Engineer: The target is the FAD assembly factor SdhE from Pseudomonadota: MINHDDHNRMRWASRRGLLELDLFLEDFVANAYPALGDDMKALYKQLMGEADQDLFEWLMGRSQPDESLKPIVEVIRVHKKAQGRL

The starting binder is a nanobody: EVQLVESGGGVVQPGGSLRLSCAASGFTVDSAFMYWYRQAAGIERELIASILSADRIHYVDSVKGRFTISRDNSENTMYLQMNSLRAEDTGLYYCAAIVIRRIGPRRYNVNLYWGQGTLVTVSS

A model of the two together, with the target as the first chain:
Amino acid sequence: MINHDDHNRMRWASRRGLLELDLFLEDFVANAYPALGDDMKALYKQLMGEADQDLFEWLMGRSQPDESLKPIVEVIRVHKKAQGRL
Amino acid sequence: EVQLVESGGGVVQPGGSLRLSCAASGFTVDSAFMYWYRQAAGIERELIASILSADRIHYVDSVKGRFTISRDNSENTMYLQMNSLRAEDTGLYYCAAIVIRRIGPRRYNVNLYWGQGTLVTVSS
Repeated sequence: MINHDDHNRMRWASRRGLLELDLFLEDFVANAYPALGDDMKALYKQLMGEADQDLFEWLMGRSQPDESLKPIVEVIRVHKKAQGRL
Repeated sequence: EVQLVESGGGVVQPGGSLRLSCAASGFTVDSAFMYWYRQAAGIERELIASILSADRIHYVDSVKGRFTISRDNSENTMYLQMNSLRAEDTGLYYCAAIVIRRIGPRRYNVNLYWGQGTLVTVSS
């Protein structure tokens, strides 16, 4: 129950409406987020509070987030790479 | 040091079965996102299966119902059970893992590691 509510909230928060950004986030939030440990889940929640432009720049590797957000951004980027979609 | 070592590849006839193993060291298999890939000659590596947790297992359509991914924590090994093998399943099979390591307070390393591959040949 609580896990389902948290997951649903993050699926909603992850839908940004920007095609390239949604390609990073859609599969991640559906499949990888629920498998994260609690501290990484907390970082993902914090990340979803950031502006779409910043998220896109960080996920594309064009700029770096604050040190506290670097781990979760890297998990998303590496998961995307692992899916074989470069 | 993280290492992934595949084994269990070989030559098998169509309709046959093989079980691939991916032995891990330097992390525990239940704490990582783990993947199986295959690569046929002359083409790019393709993801075929993933296990992100016991409840988060995915397969591409071409292997659904024929392949089963699993992990055994006591052996620190991921497996790929391949049944009903076809000629198009021929290729080099790799395992991969995303490993998240805590290296200090609020400090983490995130890396993708690859094995060397094990060859599967399906021929009549």

Numbering each chain sequentially, where do they meet?

Analyst: On a mostly helical face of SdhE. The binder's Phe33 and Leu52 sit against target Ala32, its Tyr35 hydrogen-bonds to target His79, and its CDR3 loop covers target residues including Met40, Pro71, Val75 and Val78. All structures and binding effects here are computed, not measured.

Engineer: Is I100A predicted to weaken binding?

Analyst: No, to strengthen it, and this variant becomes the reference. In CDR3, Ile100 rests on target Val75, whereas alanine only grazes target Met40. The binder's Phe33 and Tyr35 now pack against target His79, and its Arg106 hydrogen-bonds to target Gln46, although its Leu52 leaves target Asn31. A smaller side chain may let the neighbouring residues settle closer.

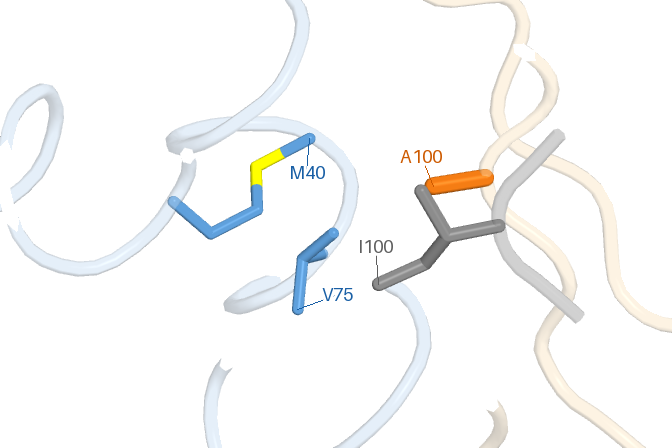
I100A beside target Met40 and Val75, with the old side chain gray, the new one orange and target residues blue. The close-ups each come from a single predicted structure, whose polar contacts are dashed; some don't hold up in repeat predictions, and the text doesn't count them.

Engineer: Does the F33W+D55E+R56V+V110I variant hold on more tightly in the model?

Analyst: Seemingly not; its predicted grip loosens greatly. In CDR1, Trp33 adds target Phe28 and Val75. In CDR2, Glu55 hydrogen-bonds to the target's N-terminal backbone, while Val56 loses arginine's bond to the backbone of target Ala30. The binder's Ile110 keeps valine's partners, but its Tyr35 and Leu52 stop packing against target His79. No single change can be blamed.

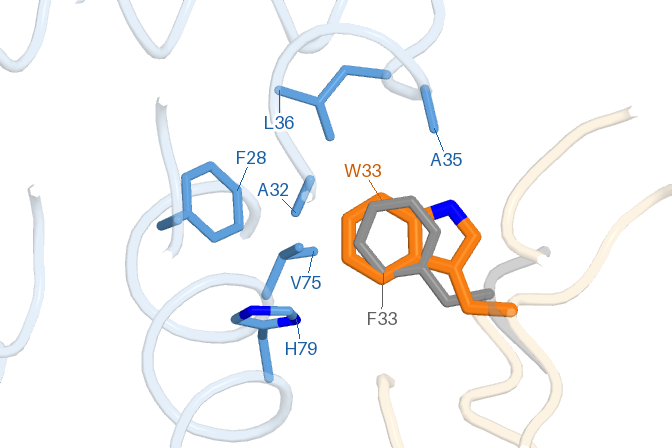
F33W among target Phe28, Ala32, Ala35, Leu36, Val75 and His79.

Engineer: In your view, is D55E+R56Y+R102K+Y108W expected to make the binder stick better?

Analyst: Yes, it improves predicted binding, and all four changes enter the reference. In CDR2, Glu55 and Tyr56 reach target Ile2, and the tyrosine also lies against target Asn31 and Pro34. In CDR3, Lys102 brushes target Asp39, while Trp108 trades a hydrogen bond to that aspartate for packing, keeping target Met40 and Pro71. Broad rings plausibly suit these largely nonpolar patches, but the credit belongs to the set.

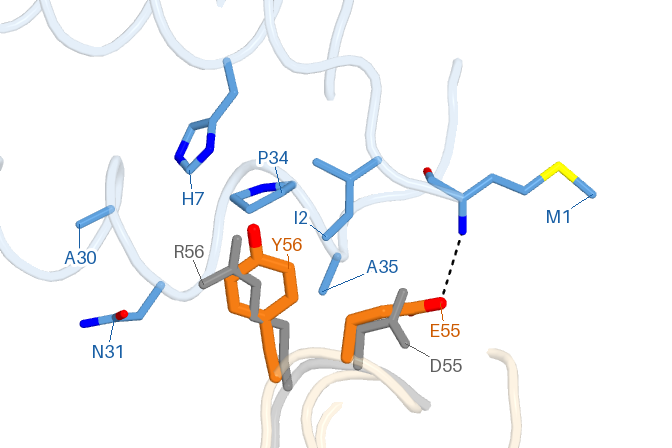
R56Y and D55E near target Ile2, Asn31 and Pro34.

Engineer: True or false: A100I makes this a weaker binder in the prediction.

Analyst: True, it is predicted to become much weaker. The restored isoleucine presses on target Met40 and Val75, yet the binder's Phe33, Tyr35 and Ser53 lose packing with target Leu36, His79 and Ala35, respectively. Bulk here seems to gain local contact at the expense of the wider fit.

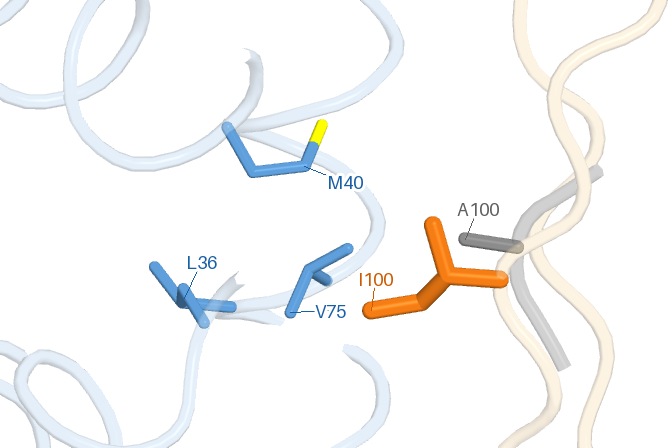
A100I beside target Leu36, Met40 and Val75.

Engineer: Does V110F weaken modelled binding?

Analyst: Yes, the predicted loss is large. Val110 in CDR3 nestles against target Pro71, Glu74 and Val75. With phenylalanine, the binder cannot be placed reliably, so its new contacts are unknown. The ring may be too big for a spot so close to the helix.

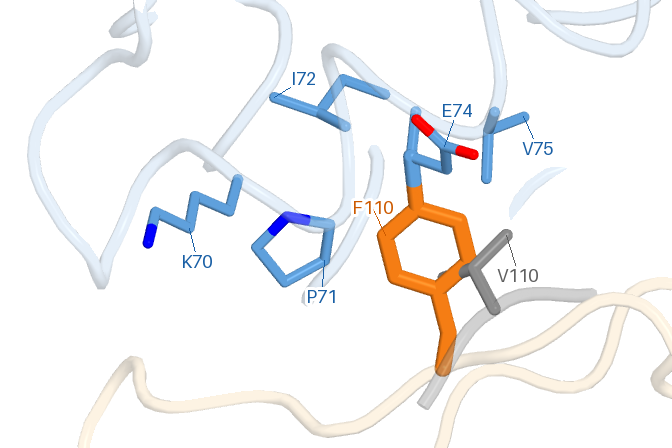
V110F near target Pro71, Glu74 and Val75.

Engineer: Is the I98Y variant expected to hold on more tightly?

Analyst: Seemingly not; its computed grip loosens sharply. Ile98 in CDR3 lies against target Val78 and His79, and the tyrosine variant has no dependable bound arrangement. I infer that a long ring with a polar tip fits this space poorly.

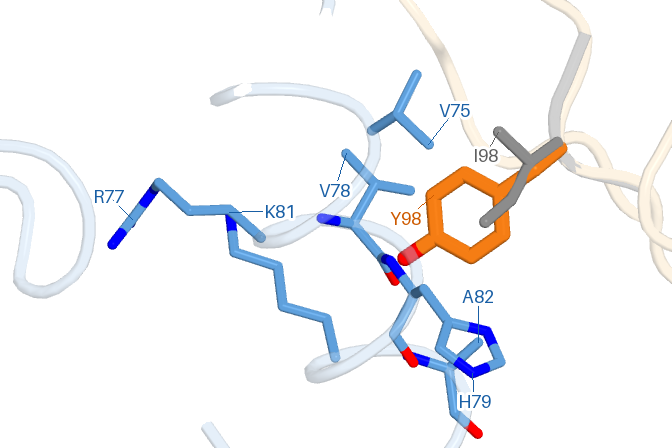
I98Y laid onto the reference pose, near target Val78, His79 and Ala82.

Engineer: Would you predict that D30S+Y56V+A100I+I103L makes the binder stick better?

Analyst: No, it makes predicted binding far worse. Binder positions 30 and 103 have no lasting contact before or after. Its Val56 gives up target Ile2 and Pro34, its Ile100 meets target Val75, and its Phe33 and Leu52 both leave target His79. A100I is unfavourable alone, so it probably contributes.

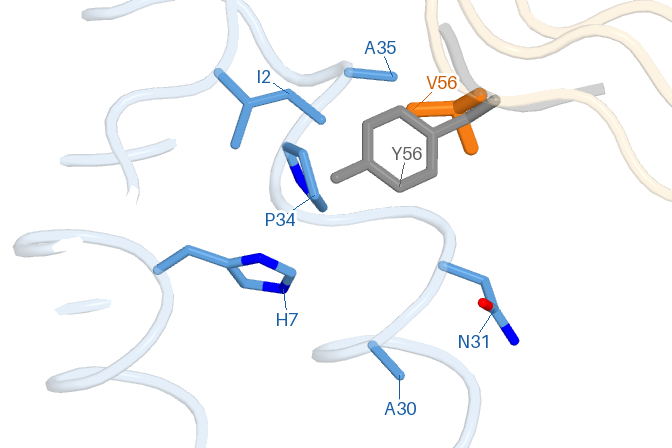
Y56V near target Ile2, Asn31, Pro34 and Ala35.

Engineer: True or false: L52I yields a weaker predicted binder.

Analyst: True, far weaker in the model. Leu52 in CDR2 bridges target Ala32 and His79, and isoleucine leaves the binding geometry uncertain. The two side chains are equal in size, so branching nearer the backbone may be the difficulty.

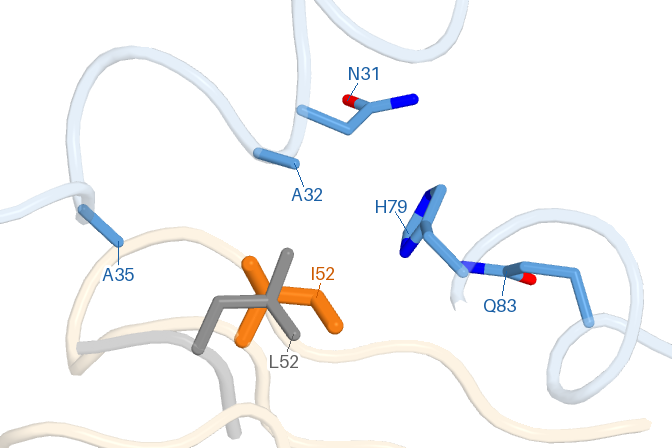
L52I beside target Asn31, Ala32 and His79.

Engineer: Is S53M+I98T+W108S+L112T computed to weaken binding?

Analyst: Yes, severely, and no trustworthy complex emerges. In the reference, binder Ser53 touches target Ala35, binder Ile98 and Leu112 share target Val78, and binder Trp108 covers target Met40 and Pro71. Making those CDR3 residues smaller and polar probably strips away hydrophobic packing, though the individual effects cannot be separated.

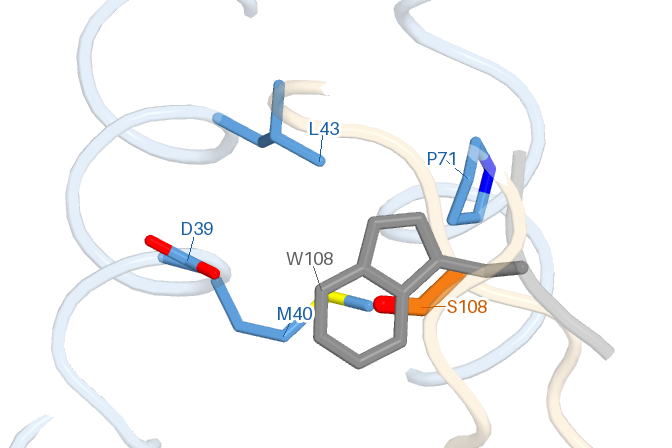
W108S laid onto the reference pose, near target Asp39, Met40, Leu43 and Pro71.

Engineer: Does the modelled Y56V+I98T+N109S+V110I variant grip more tightly?

Analyst: Seemingly not; its predicted hold is much looser. The binder's Val56 retains only target Asn31, and its Thr98 loses target His79. Its Ile110 adds target Val78, while position 109 stays out of steady contact. The lost packing may outweigh that addition.

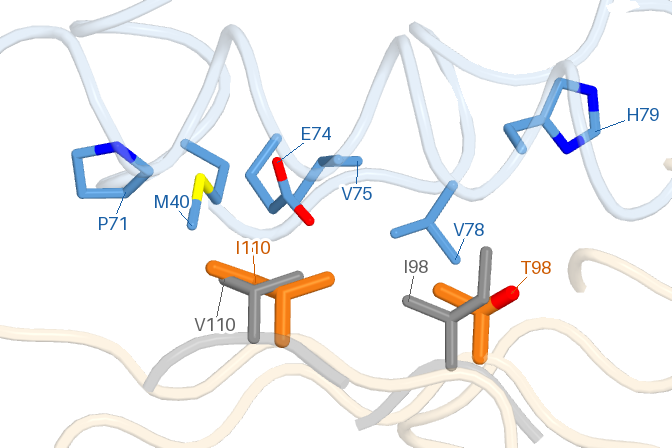
V110I and I98T near target Pro71, Val75, Val78 and His79.

Engineer: What about L52Q: should we expect it to stick better?

Analyst: No, computed binding gets far worse. Glutamine keeps target Ala32 and picks up Asn31 but loses His79, as does the binder's Phe33. A polar amide seems a poor substitute for leucine between the target's alanine and histidine.

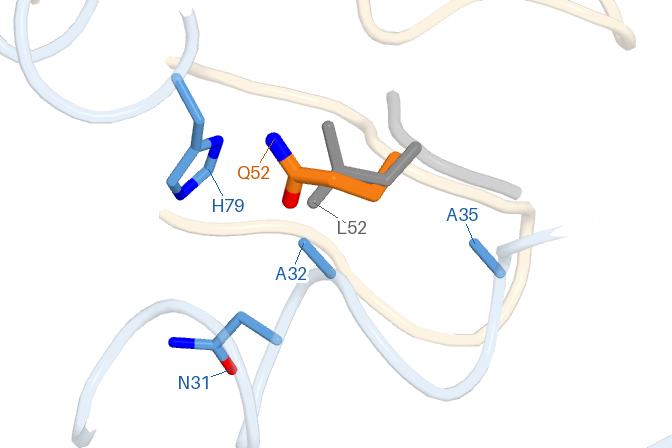
L52Q beside target Asn31, Ala32, Ala35 and His79.

Engineer: True or false: F33L weakens the binder in the model.

Analyst: True, its predicted binding drops steeply. Phe33 in CDR1 spans target Ala32, Ala35, Leu36 and His79, while the leucine variant finds no convincing placement. Hydrophobicity alone appears insufficient, and the flat ring's reach may matter.

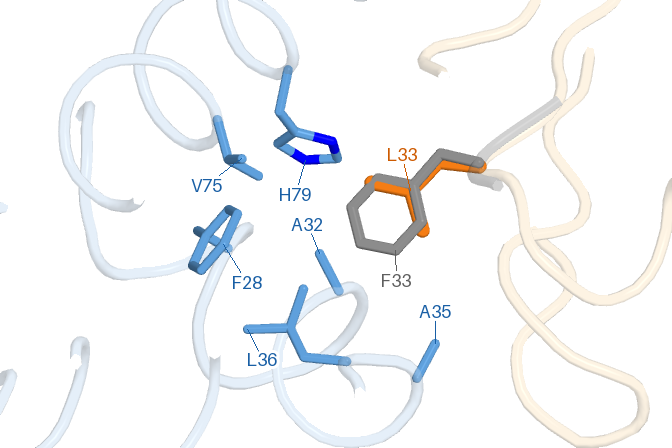
F33L among target Ala32, Ala35, Leu36 and His79.

Engineer: Does Y35L+A100M+K102N+R106Y weaken predicted binding?

Analyst: Yes, by a wide computed margin, leaving the complex ill-defined. Leucine cannot make binder Tyr35's hydrogen bond to target His79, and methionine returns bulk to position 100. Both are plausible causes, though neither is isolated. The binder's Lys102 and Arg106 only skim the target beforehand.

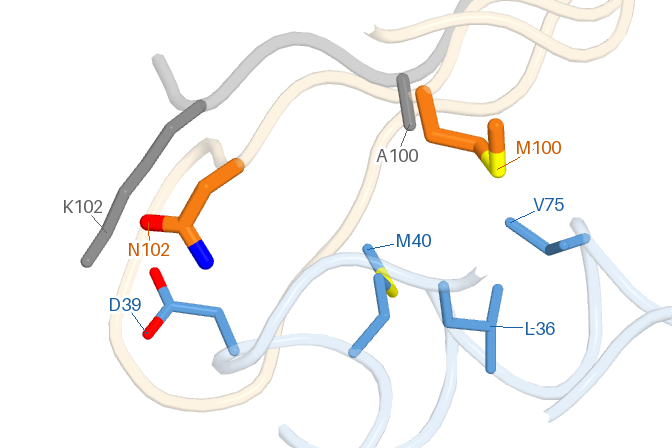
A100M and K102N laid onto the reference pose, near target Asp39, Met40 and Val75.

Engineer: Is the Y35W variant predicted to hold on more tightly?

Analyst: Seemingly not; its modelled grip slackens greatly, with no reliable structure to inspect. Tyr35 in CDR1 hydrogen-bonds to target His79 and packs against both it and Ala82. Tryptophan is wider and places its polar group differently, which may spoil that arrangement.

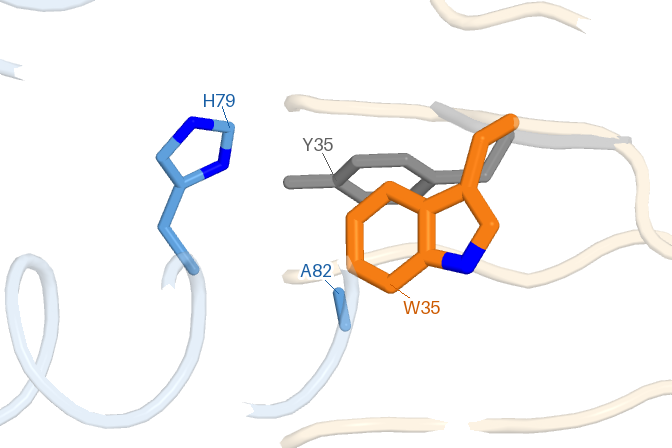
Y35W laid onto the reference pose, beside target His79 and Ala82.

Engineer: Do you expect I98L to make the binder stick better?

Analyst: Yes, it improves predicted binding and joins the reference. In CDR3, leucine meets target Val78 and His79 just as isoleucine does, so the contacts do not explain the gain. Moving the branch away from the backbone may ease the fit.

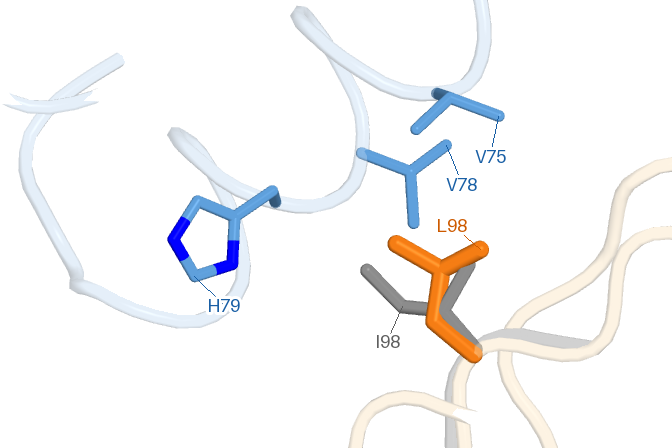
I98L beside target Val75, Val78 and His79.

Engineer: True or false: L52Y is expected to make the binder weaker.

Analyst: True, it becomes weaker in the prediction. The binder's Tyr52 keeps leucine's partners, adds target Asn31 and hydrogen-bonds to target His79. However, its Phe33 and Tyr35 lose their contacts with that histidine, including the existing hydrogen bond. The new ring seems to compete with its own neighbours.

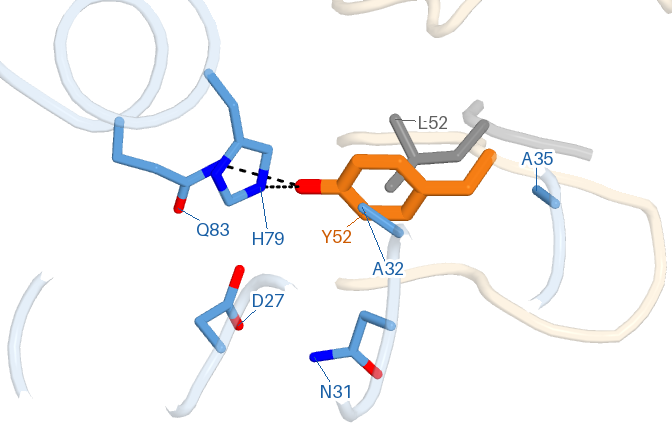
L52Y near target Asn31, Ala32 and His79.

Engineer: Does W108I weaken computed binding?

Analyst: Yes, the predicted drop is large. In CDR3, isoleucine still touches target Met40 and Pro71 but no longer reaches Asp39. Tryptophan's broad face probably covers this patch more fully.

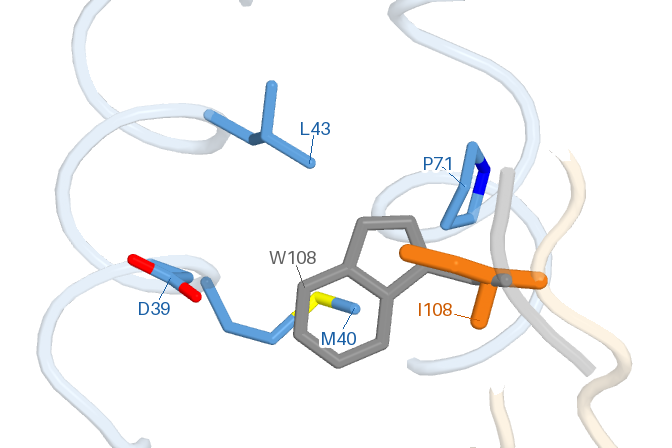
W108I near target Asp39, Met40, Leu43 and Pro71.

Engineer: Does the variant with F33W alone hold on more tightly in the model?

Analyst: Seemingly not; its predicted grip is far looser. Phenylalanine's contacts with target Ala32, Ala35, Leu36 and His79 give way to an uncertain placement. Since leucine also fares badly, this spot appears selective for both size and shape.

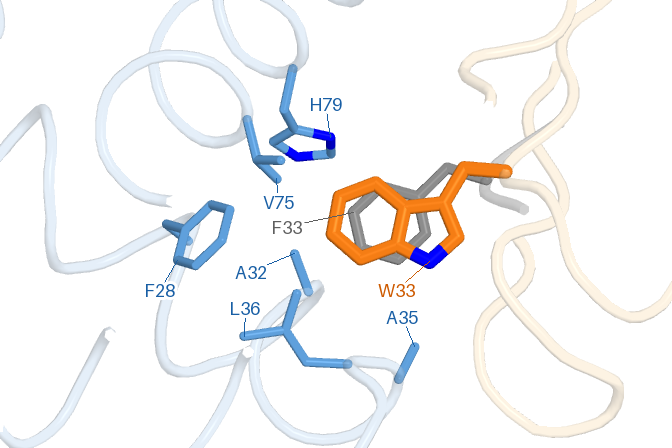
F33W among target Phe28, Ala32, Leu36 and His79.

Engineer: And is L112R predicted to make the binder stick better?

Analyst: No, it makes modelled binding much worse. At this CDR3 position, both side chains touch target Val78 and Ala82, so the contacts alone give no explanation. Placing a charge against those nonpolar residues may be costly.

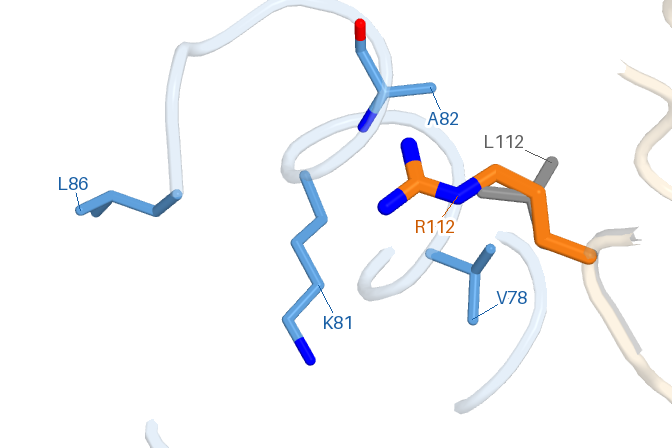
L112R near target Val78, Lys81, Ala82 and Leu86.

Engineer: Which design comes out best overall?

Analyst: The one carrying D55E+R56Y+I98L+I100A+R102K+Y108W, whose interface is confidently modelled and whose predicted binding is far better than the starting design's: EVQLVESGGGVVQPGGSLRLSCAASGFTVDSAFMYWYRQAAGIERELIASILSAEYIHYVDSVKGRFTISRDNSENTMYLQMNSLRAEDTGLYYCAALVARKIGPRRWNVNLYWGQGTLVTVSS

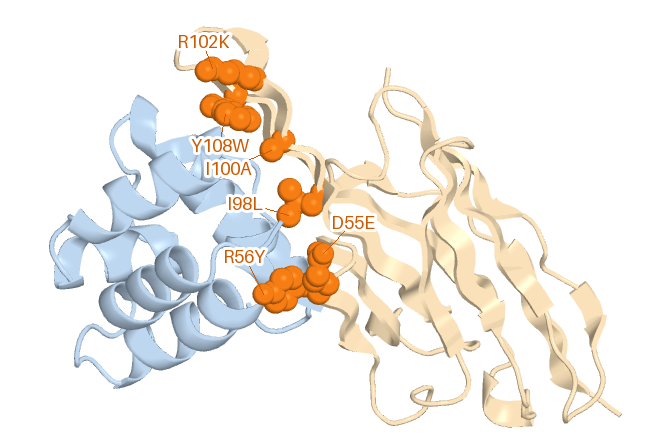
The whole final complex, with the target pale blue, the binder pale orange and side chains that differ from the start as orange spheres.

Engineer: So what does SdhE want from a binder?

Analyst: The predictions favour closely fitted packing around target His79, supplied by the binder's Phe33, Tyr35, Leu52 and Leu98. Tyr35 adds a hydrogen bond there, and framework Tyr37 makes another to the backbone of target Ala82.

In CDR3, they favour small Ala100, compact Val110 against target Val75, nonpolar Leu112 against target Val78 and Ala82, and broad Trp108 over target Asp39, Met40 and Pro71. At the edges, binder Glu55 and Tyr56 meet target Ile2, and binder Lys102 forms a salt bridge with target Asp39, though these three are supported only as part of a group.

They disfavour isoleucine at binder positions 100 and 108, rings at 98 or 110, arginine at 112, and every replacement tried at 33, 35 and 52. A new contact is a poor bargain in these models when it disturbs the packing around target His79.